Scientist: The target is the fimbrial protein of Chitinimonas arctica: MPTFGKTCIAQADTWVPLYTAGAGKAPTFNLNMVNCSAGVVTVGFAIGTAGVTNGDRLEFNTPLDPAGQISNVLERTGIQMSAGESIYVRASAANVVDARAYGYED

The starting antibody Fv, numbered sequentially along each chain, is: VH: QVQLVQSGAEVKKPGASVKVSCKAFGYTFTDYYIHWVRQAPGQGLEWVGWIDSDVDEARYAQKFQGRVTMTRDTSISTAYMELSRLRSDDTAVYYCARSNPNLDGGALDYWGQGTMVTVSS VL: DIQMTQSPSSVSASVGDRVTIACQASQSISDFLNWYQQRPGKAPQLLIYKASNLRSGVPSRFSGSGSGTDFTLTINSLQPEDFATYYCQQAQDSSRTFGGGTKLEIK

Computed backbone of the complex, before any changes:
Amino acid sequence: MPTFGKTCIAQADTWVPLYTAGAGKAPTFNLNMVNCSAGVVTVGFAIGTAGVTNGDRLEFNTPLDPAGQISNVLERTGIQMSAGESIYVRASAANVVDARAYGYED
Amino acid sequence: QVQLVQSGAEVKKPGASVKVSCKAFGYTFTDYYIHWVRQAPGQGLEWVGWIDSDVDEARYAQKFQGRVTMTRDTSISTAYMELSRLRSDDTAVYYCARSNPNLDGGALDYWGQGTMVTVSS
Amino acid sequence: DIQMTQSPSSVSASVGDRVTIACQASQSISDFLNWYQQRPGKAPQLLIYKASNLRSGVPSRFSGSGSGTDFTLTINSLQPEDFATYYCQQAQDSSRTFGGGTKLEIK
Repeated sequence: MPTFGKTCIAQADTWVPLYTAGAGKAPTFNLNMVNCSAGVVTVGFAIGTAGVTNGDRLEFNTPLDPAGQISNVLERTGIQMSAGESIYVRASAANVVDARAYGYED
Repeated sequence: QVQLVQSGAEVKKPGASVKVSCKAFGYTFTDYYIHWVRQAPGQGLEWVGWIDSDVDEARYAQKFQGRVTMTRDTSISTAYMELSRLRSDDTAVYYCARSNPNLDGGALDYWGQGTMVTVSS
Repeated sequence: DIQMTQSPSSVSASVGDRVTIACQASQSISDFLNWYQQRPGKAPQLLIYKASNLRSGVPSRFSGSGSGTDFTLTINSLQPEDFATYYCQQAQDSSRTFGGGTKLEIK
């Protein structure tokens, strides 16, 4: 599956755009987020238009264990979005969570 | 127009608590964080914490952890900061300010007028 | 917490001067730095966000630059209304730490 977007989330507690669906597209994608740090970090995931507002959140403040522990990864699959929507990701700490969205865009 | 209006000045004794309000006008309250920033007389700005106006999530500066509680009432577009076990060095002007949790670097684009809190015996 | 150091703590200048204010972070904050102006007796006002972006309505004589740990605010032709205290603030981590401020006074 081609990657739509990837990032290491550089700013804490801020919704960071990962990918925006093009005109006429209806993507289906998977999301993976991993905590690479030695401490617990919370993460979020949303689909919205021009930012994240009420109703856009699919994950919010989900704790990820430190790197190397059992629950250090968030994976969500088979997510659909509409043209003009964007994928947003969030973490409670800067520079320690990698996020990747990948899938198909029809 | 965007405006944040705060409650009036408070005088408290050491050991008491204070609750300051911040009412928002002219925008969708639930789309923004509300931050609290204080300034002791003649001193610089000190970040106290923020609350998400939509969900019950808050972050506090380590210095205030355990003494501060931030809440909001979305039905009246109002955020609150309560500081307990007050000490004389809590004497300051307390500001509320908003930030967009999206894209613009977490900047505090609109500020309340400030609320003077005086702690004296 | 990320510590923010401003210099100088105060500066005296005349109308028309160019003034530069420095801000240094204790660790890299990328470009997540904001600048505020506070006139005496007033609440602070946002001038610059993400190191170099002027807030709408801020005069073009203000500019910001830097990334990583070293940032500057420049006022290019000082006006009477610019005499105020200026604060930087990091917004990379959750602590949102302010610098100590720089008071700009009329000479």

All structures and binding effects here are computed predictions, not measurements.

Heavy R59D with light F32Y binds about as well as the starting sequence. True or false?

Colleague: False; it is predicted to bind worse. Heavy Arg59 forms a salt bridge with target Asp13, whereas aspartate makes no lasting contact, and light Ser94 also loses its hydrogen bond to that target residue. Light Tyr32 rests against target Ala10 and Gln11 as phenylalanine does, so the charge reversal is the likelier cause.

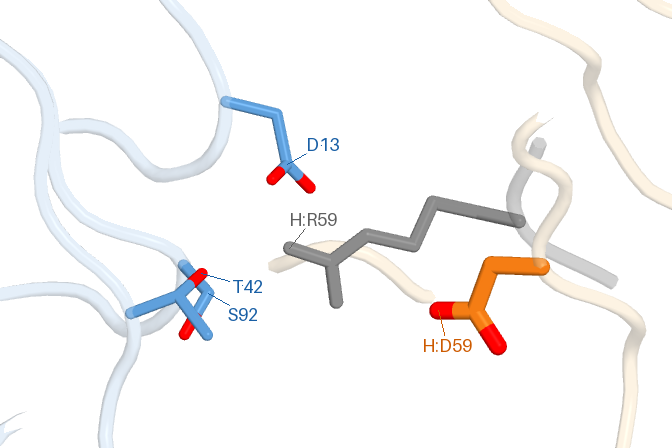
Heavy R59D beside target Asp13, Thr42 and Ser92, with the old side chain gray, the new orange and target residues blue. Each close-up shows one of several predicted models, with close polar atoms joined by dashes; the discussion ignores those that don't recur across predictions.

Scientist: How does heavy Y33F/G105R compare with the parent sequence, our best so far?

Colleague: It is predicted to bind more weakly. Removing the hydroxyl of heavy Tyr33 removes hydrogen bonds to target Arg90 and the Asp13 backbone. Heavy Arg105 finds no stable partner, and light Arg96 loses its bond to the target Ala12 backbone. Either change could contribute.

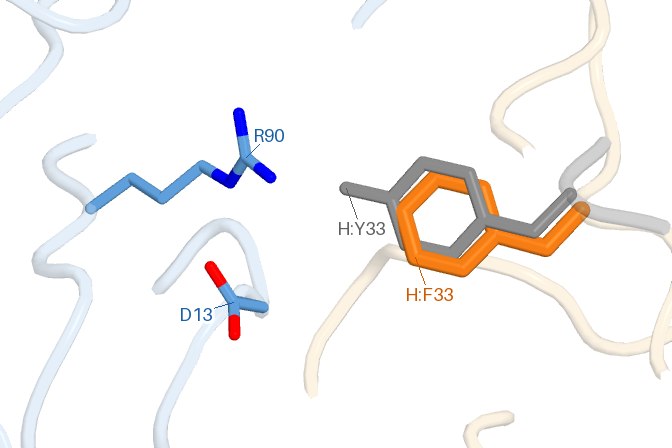
Heavy Y33F beside target Asp13 and Arg90.

Scientist: Is heavy Y33D/W50R/P101L/G106P affinity-enhancing, reducing or neutral?

Colleague: Affinity-reducing, as modelled. Heavy Arg50 gains a salt bridge to target Asp13 but sits near the similarly charged target Arg90. The heavy Tyr33 hydrogen bonds disappear, as does the backbone bond between heavy Pro101 and target Trp15. One new bridge apparently cannot compensate.

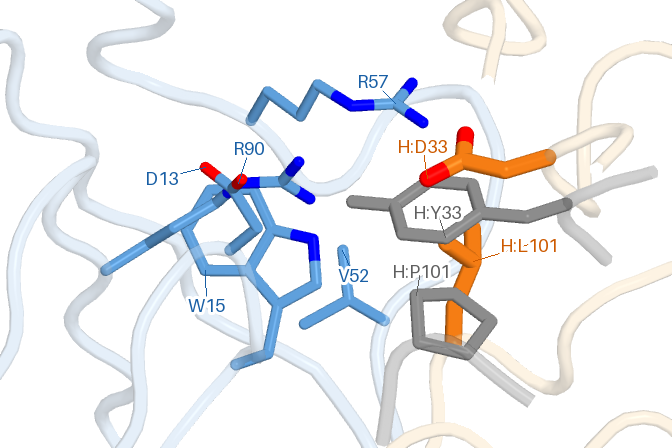
Heavy Y33D/P101L with target Asp13, Trp15 and Arg90.

Scientist: Does binding rise after heavy D52P/L103F with light Q92H/D93F?

Colleague: No, predicted binding falls sharply. In the parent sequence, light Gln92 hydrogen-bonds to target Ala10 and Ala12, and heavy Leu103 lies against target Pro17. This design has no reliable placement on the target, so contacts cannot identify the cause.

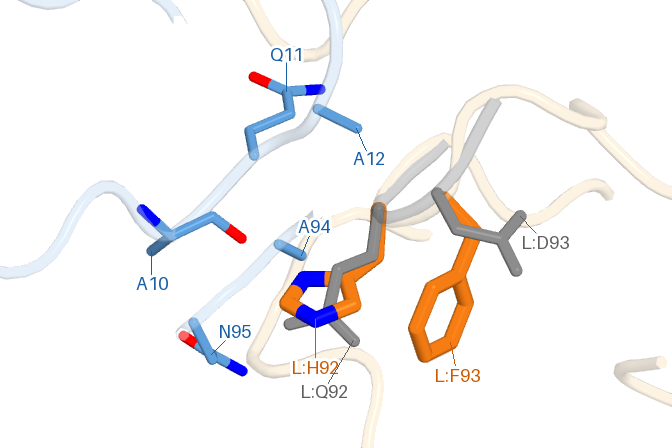
Light Q92H/D93F near target Ala10, Ala12 and Ala94.

Scientist: Does heavy D31H/Y33E/E57Q with light F32A make a better or worse binder?

Colleague: A much worse one, by prediction. It alters heavy Tyr33 and Glu57, both partners of target Arg90, and removes the light Phe32 ring from target Ala10 and Gln11. Those losses may add up, but the new binding arrangement is too uncertain to read.

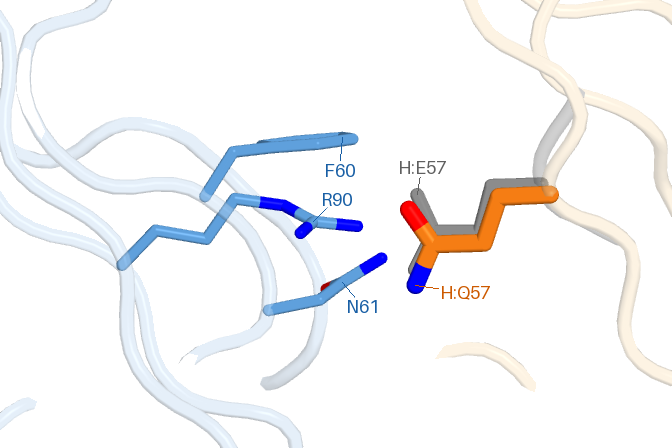
Heavy E57Q, overlaid on the parent's pose, with target Phe60, Asn61 and Arg90.

Scientist: Is heavy V55M a gain or a loss?

Colleague: Seemingly neither, in the model. Heavy Val55 already touches target Phe60. The longer methionine also reaches target Arg57, while light Arg96 loses its bond to target Ala12. Valine stays.

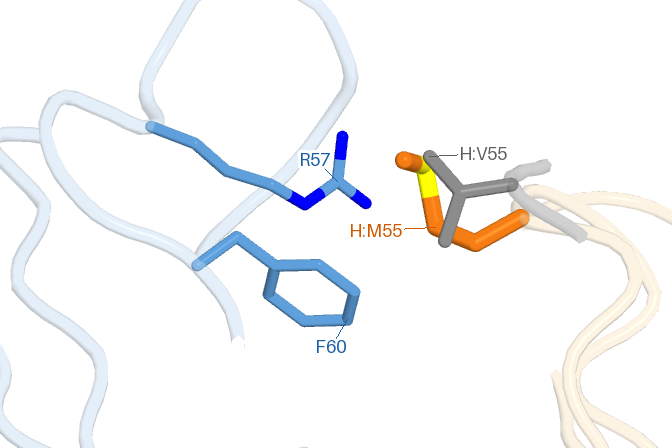
Heavy V55M beside target Arg57 and Phe60.

Scientist: Heavy E57K and the parent sequence bind about equally. True or false?

Colleague: True, as predicted. Lysine gives up glutamate's salt bridge to target Arg90, hydrogen bond to Asn61 and packing against Phe60. However, it removes a negative charge near target Asp13, and heavy Arg59 no longer crowds target Arg90. Reduced repulsion may offset the losses. The change is not kept.

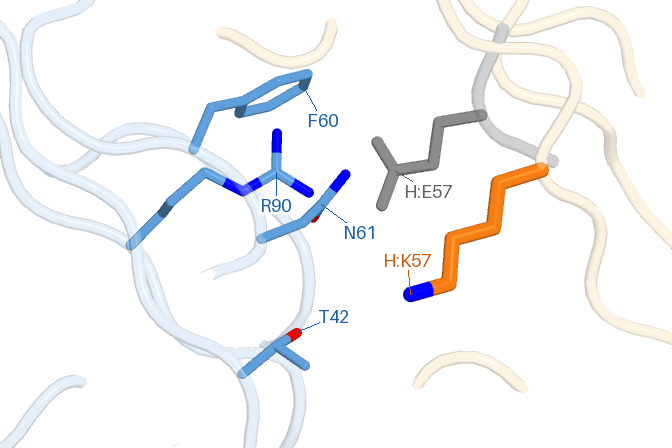
Heavy E57K with target Phe60, Asn61 and Arg90.

Scientist: How does light S94Q compare?

Colleague: It is expected to bind much as the parent sequence does. Both side chains hydrogen-bond to target Asp13 and the Ser92 backbone, and glutamine's added packing against the latter residue brings no evident benefit. The starting sequence remains the parent.

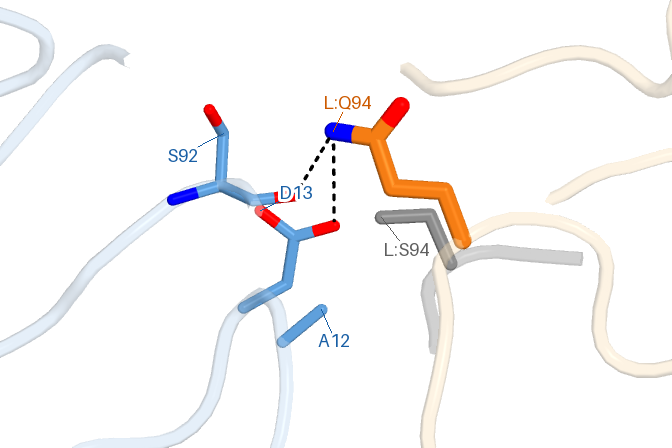
Light S94Q beside target Ala12, Asp13 and Ser92.

Scientist: How would you categorise heavy D54E/D104Q?

Colleague: Predicted to enhance affinity. Heavy Asp54 has only a salt bridge to target Arg57. Glutamate, one carbon longer, keeps it and adds packing and hydrogen bonds with target Thr53 and Asn54. Heavy Gln104 merely grazes the target, so the extra reach is the likelier explanation, though it is not isolated. Light Ser94 and Arg96 each lose a hydrogen bond. Both changes enter the parent sequence.

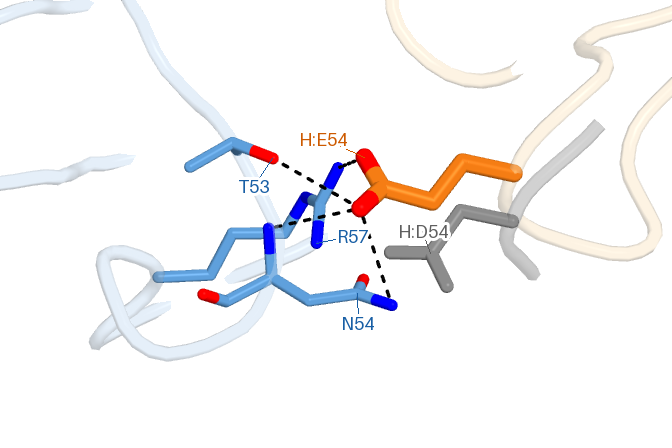
Heavy D54E with target Thr53, Asn54 and Arg57.

Scientist: Does binding rise after heavy E54D/Q104E/G106F with light R55Q?

Colleague: No, it is predicted to fall. Heavy Asp54 still bonds to target Arg57 and Asn54, but loses the packing and the bonds to target Thr53 and the Asn54 backbone. The other changed residues make glancing contact at most. This again suggests that length matters at heavy position 54.

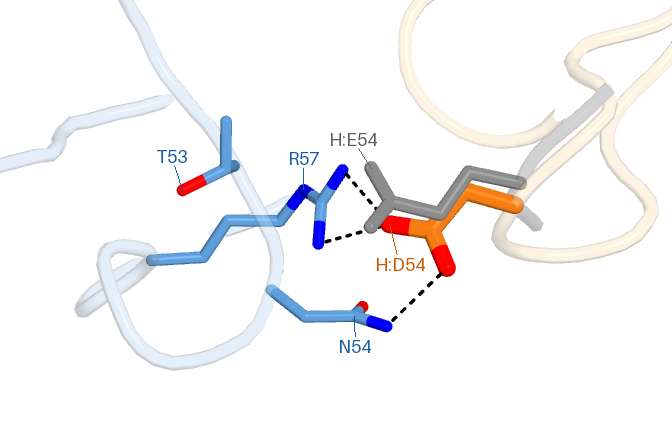
Heavy E54D with target Thr53, Asn54 and Arg57.

Scientist: Is heavy P101A/Q104D/G105V with light Q92L a better or worse binder?

Colleague: Worse, in the prediction. The backbone bonds at these positions survive, but light Leu92 cannot make glutamine's side-chain bond to target Ala10. Heavy Asp104 also gives up faint contacts with target Gln11, Thr14 and Val16. Their separate effects are unresolved.

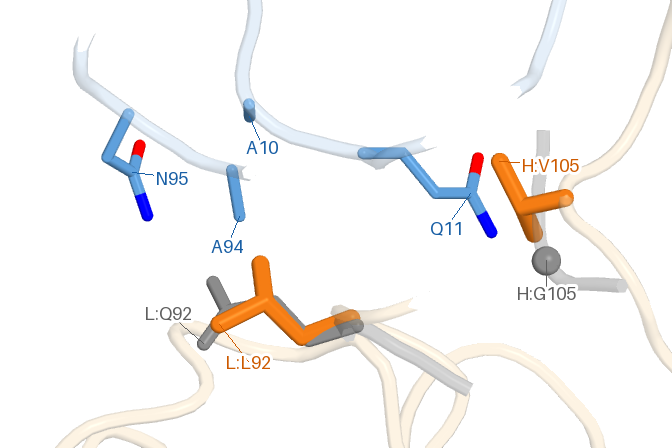
Light Q92L and heavy G105V near target Ala10, Gln11 and Ala94.

Scientist: Is heavy A58T a gain or a loss?

Colleague: A predicted gain, and it joins the parent sequence. Neither alanine nor threonine makes sustained contact with the target, so the contacts do not explain it.

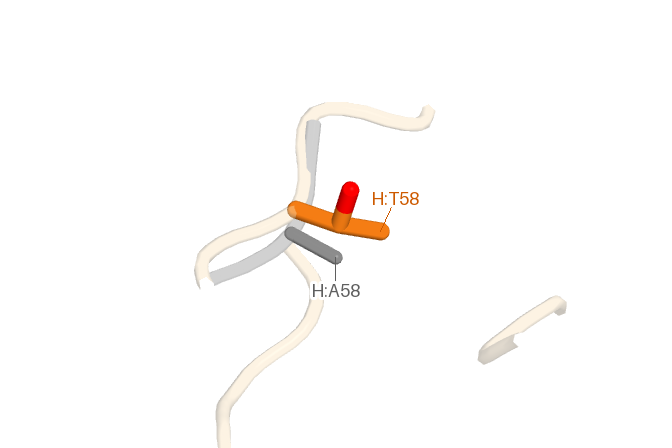
Heavy A58T, with no target residue close enough to draw.

Scientist: Heavy E54L with light A91L/Q92H/S94K leaves binding about equal. True or false?

Colleague: False; modelled binding is far worse. Heavy Leu54 touches target Asn54 but cannot supply glutamate's hydrogen bonds or salt bridge, and heavy Glu57 loses its packing against target Phe60. Light His92 keeps glutamine's contacts and adds a bond to target Asn95. The lost polar network at heavy position 54 is a plausible cause among the four changes.

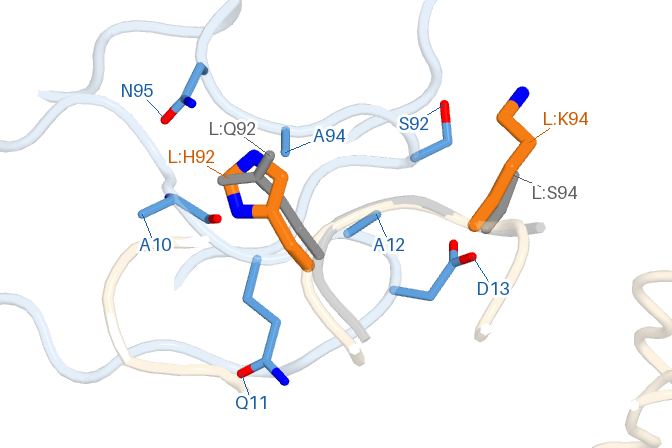
Light Q92H/S94K with target Ala10, Asp13, Ser92 and Asn95.

Scientist: How does heavy S53P/G106S with light D31N/A91N compare?

Colleague: It is predicted to bind more tightly and becomes the parent sequence. Light Asn91 keeps alanine's backbone bond to target Gln11, the other three make no persistent contact, and light Arg96 regains its bond to target Ala12. The benefit may come from loop shape, but no single change can be credited.

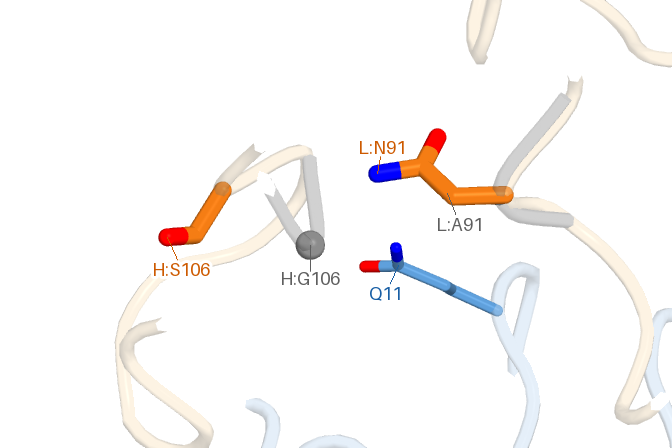
Light A91N and heavy G106S near target Gln11.

Scientist: How would you categorise heavy E57L/R59N/N102Y with light S94R?

Colleague: Affinity-reducing, as computed. Heavy Tyr102 adds packing against target Trp15, and light Arg94 bridges to target Asp13. But heavy Asn59 loses arginine's bridge to that aspartate, and heavy Leu57 loses the bonds to target Asn61 and Arg90. Since heavy E57K is tolerated, losing heavy Arg59 is the stronger suspect.

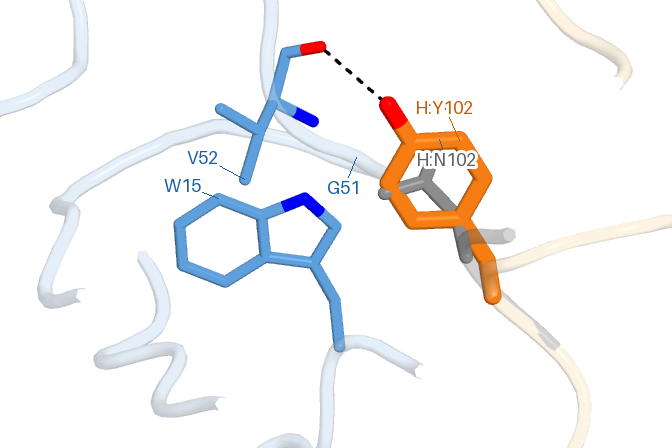
Heavy N102Y beside target Trp15, Gly51 and Val52.

Scientist: Does binding rise after light Q92M?

Colleague: No, predicted binding stays flat, and glutamine is retained. Methionine loses the bond to target Ala10 but keeps the backbone bond to Ala12 and packing against Ala94. That side-chain bond therefore looks dispensable, and its loss alone probably does not explain the design containing light Q92L.

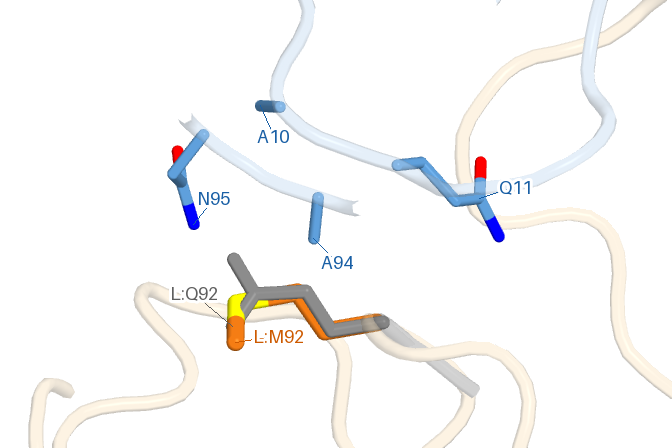
Light Q92M near target Ala10, Gln11 and Ala94.

Scientist: Does heavy G105Y with light F32Y/Q92P/S94K make a better or worse binder?

Colleague: A far worse one is predicted, with no dependable bound structure. In the parent sequence, heavy Gly105 and light Gln92 use their backbones to bond to target Gln11 and Ala12. Proline restricts the backbone and lacks an amide hydrogen, while tyrosine adds bulk, so either might disturb this fit, though that is inference.

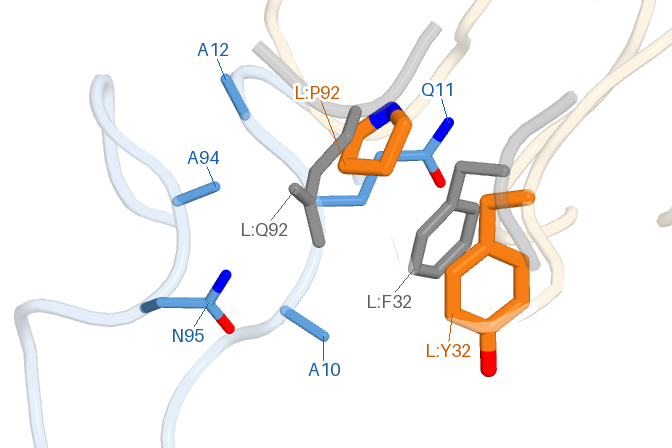
Light F32Y/Q92P, overlaid on the parent's pose, with target Ala10, Gln11 and Ala12.

Scientist: Which design is best overall?

Colleague: The one carrying heavy S53P/D54E/A58T/D104Q/G106S and light D31N/A91N, predicted to bind far better than the start: VH: QVQLVQSGAEVKKPGASVKVSCKAFGYTFTDYYIHWVRQAPGQGLEWVGWIDPEVDETRYAQKFQGRVTMTRDTSISTAYMELSRLRSDDTAVYYCARSNPNLQGSALDYWGQGTMVTVSS VL: DIQMTQSPSSVSASVGDRVTIACQASQSISNFLNWYQQRPGKAPQLLIYKASNLRSGVPSRFSGSGSGTDFTLTINSLQPEDFATYYCQQNQDSSRTFGGGTKLEIK

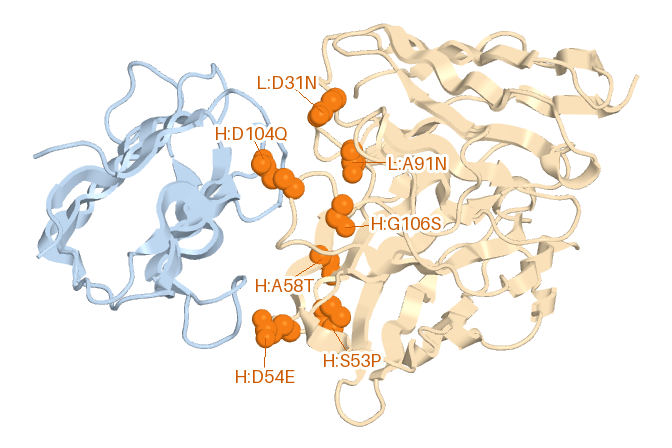
The final complex, with the target pale blue, the binder pale orange and side chains that differ from the start as orange spheres.

Scientist: What does this target want from a binder?

Colleague: Around target Asp13, the predictions favor a hydrogen-bonding tyrosine at heavy 33, which also engages target Arg90, an aromatic heavy Trp50 and a positive heavy Arg59. At heavy 54 they favor glutamate, long enough to reach target Thr53 and Asn54 while pairing with Arg57.

The target's Ala10 to Ala12 stretch is held by the light Phe32 ring, light Arg96 and backbone bonds from light Asn91, light Gln92 and heavy Gly105. Heavy Pro101 and Asn102 bond to the target backbone at Trp15 and Val52, and hydrophobic heavy Val55 meets target Phe60.

There is room for methionine at heavy 55 or light 92, lysine at heavy 57 and glutamine at light 94, and heavy Thr58 is favored without steady contact. The predictions argue against replacing heavy Tyr33 or Arg59, making heavy 54 shorter or nonpolar, and putting proline at light 92, although each warning comes from designs with several changes.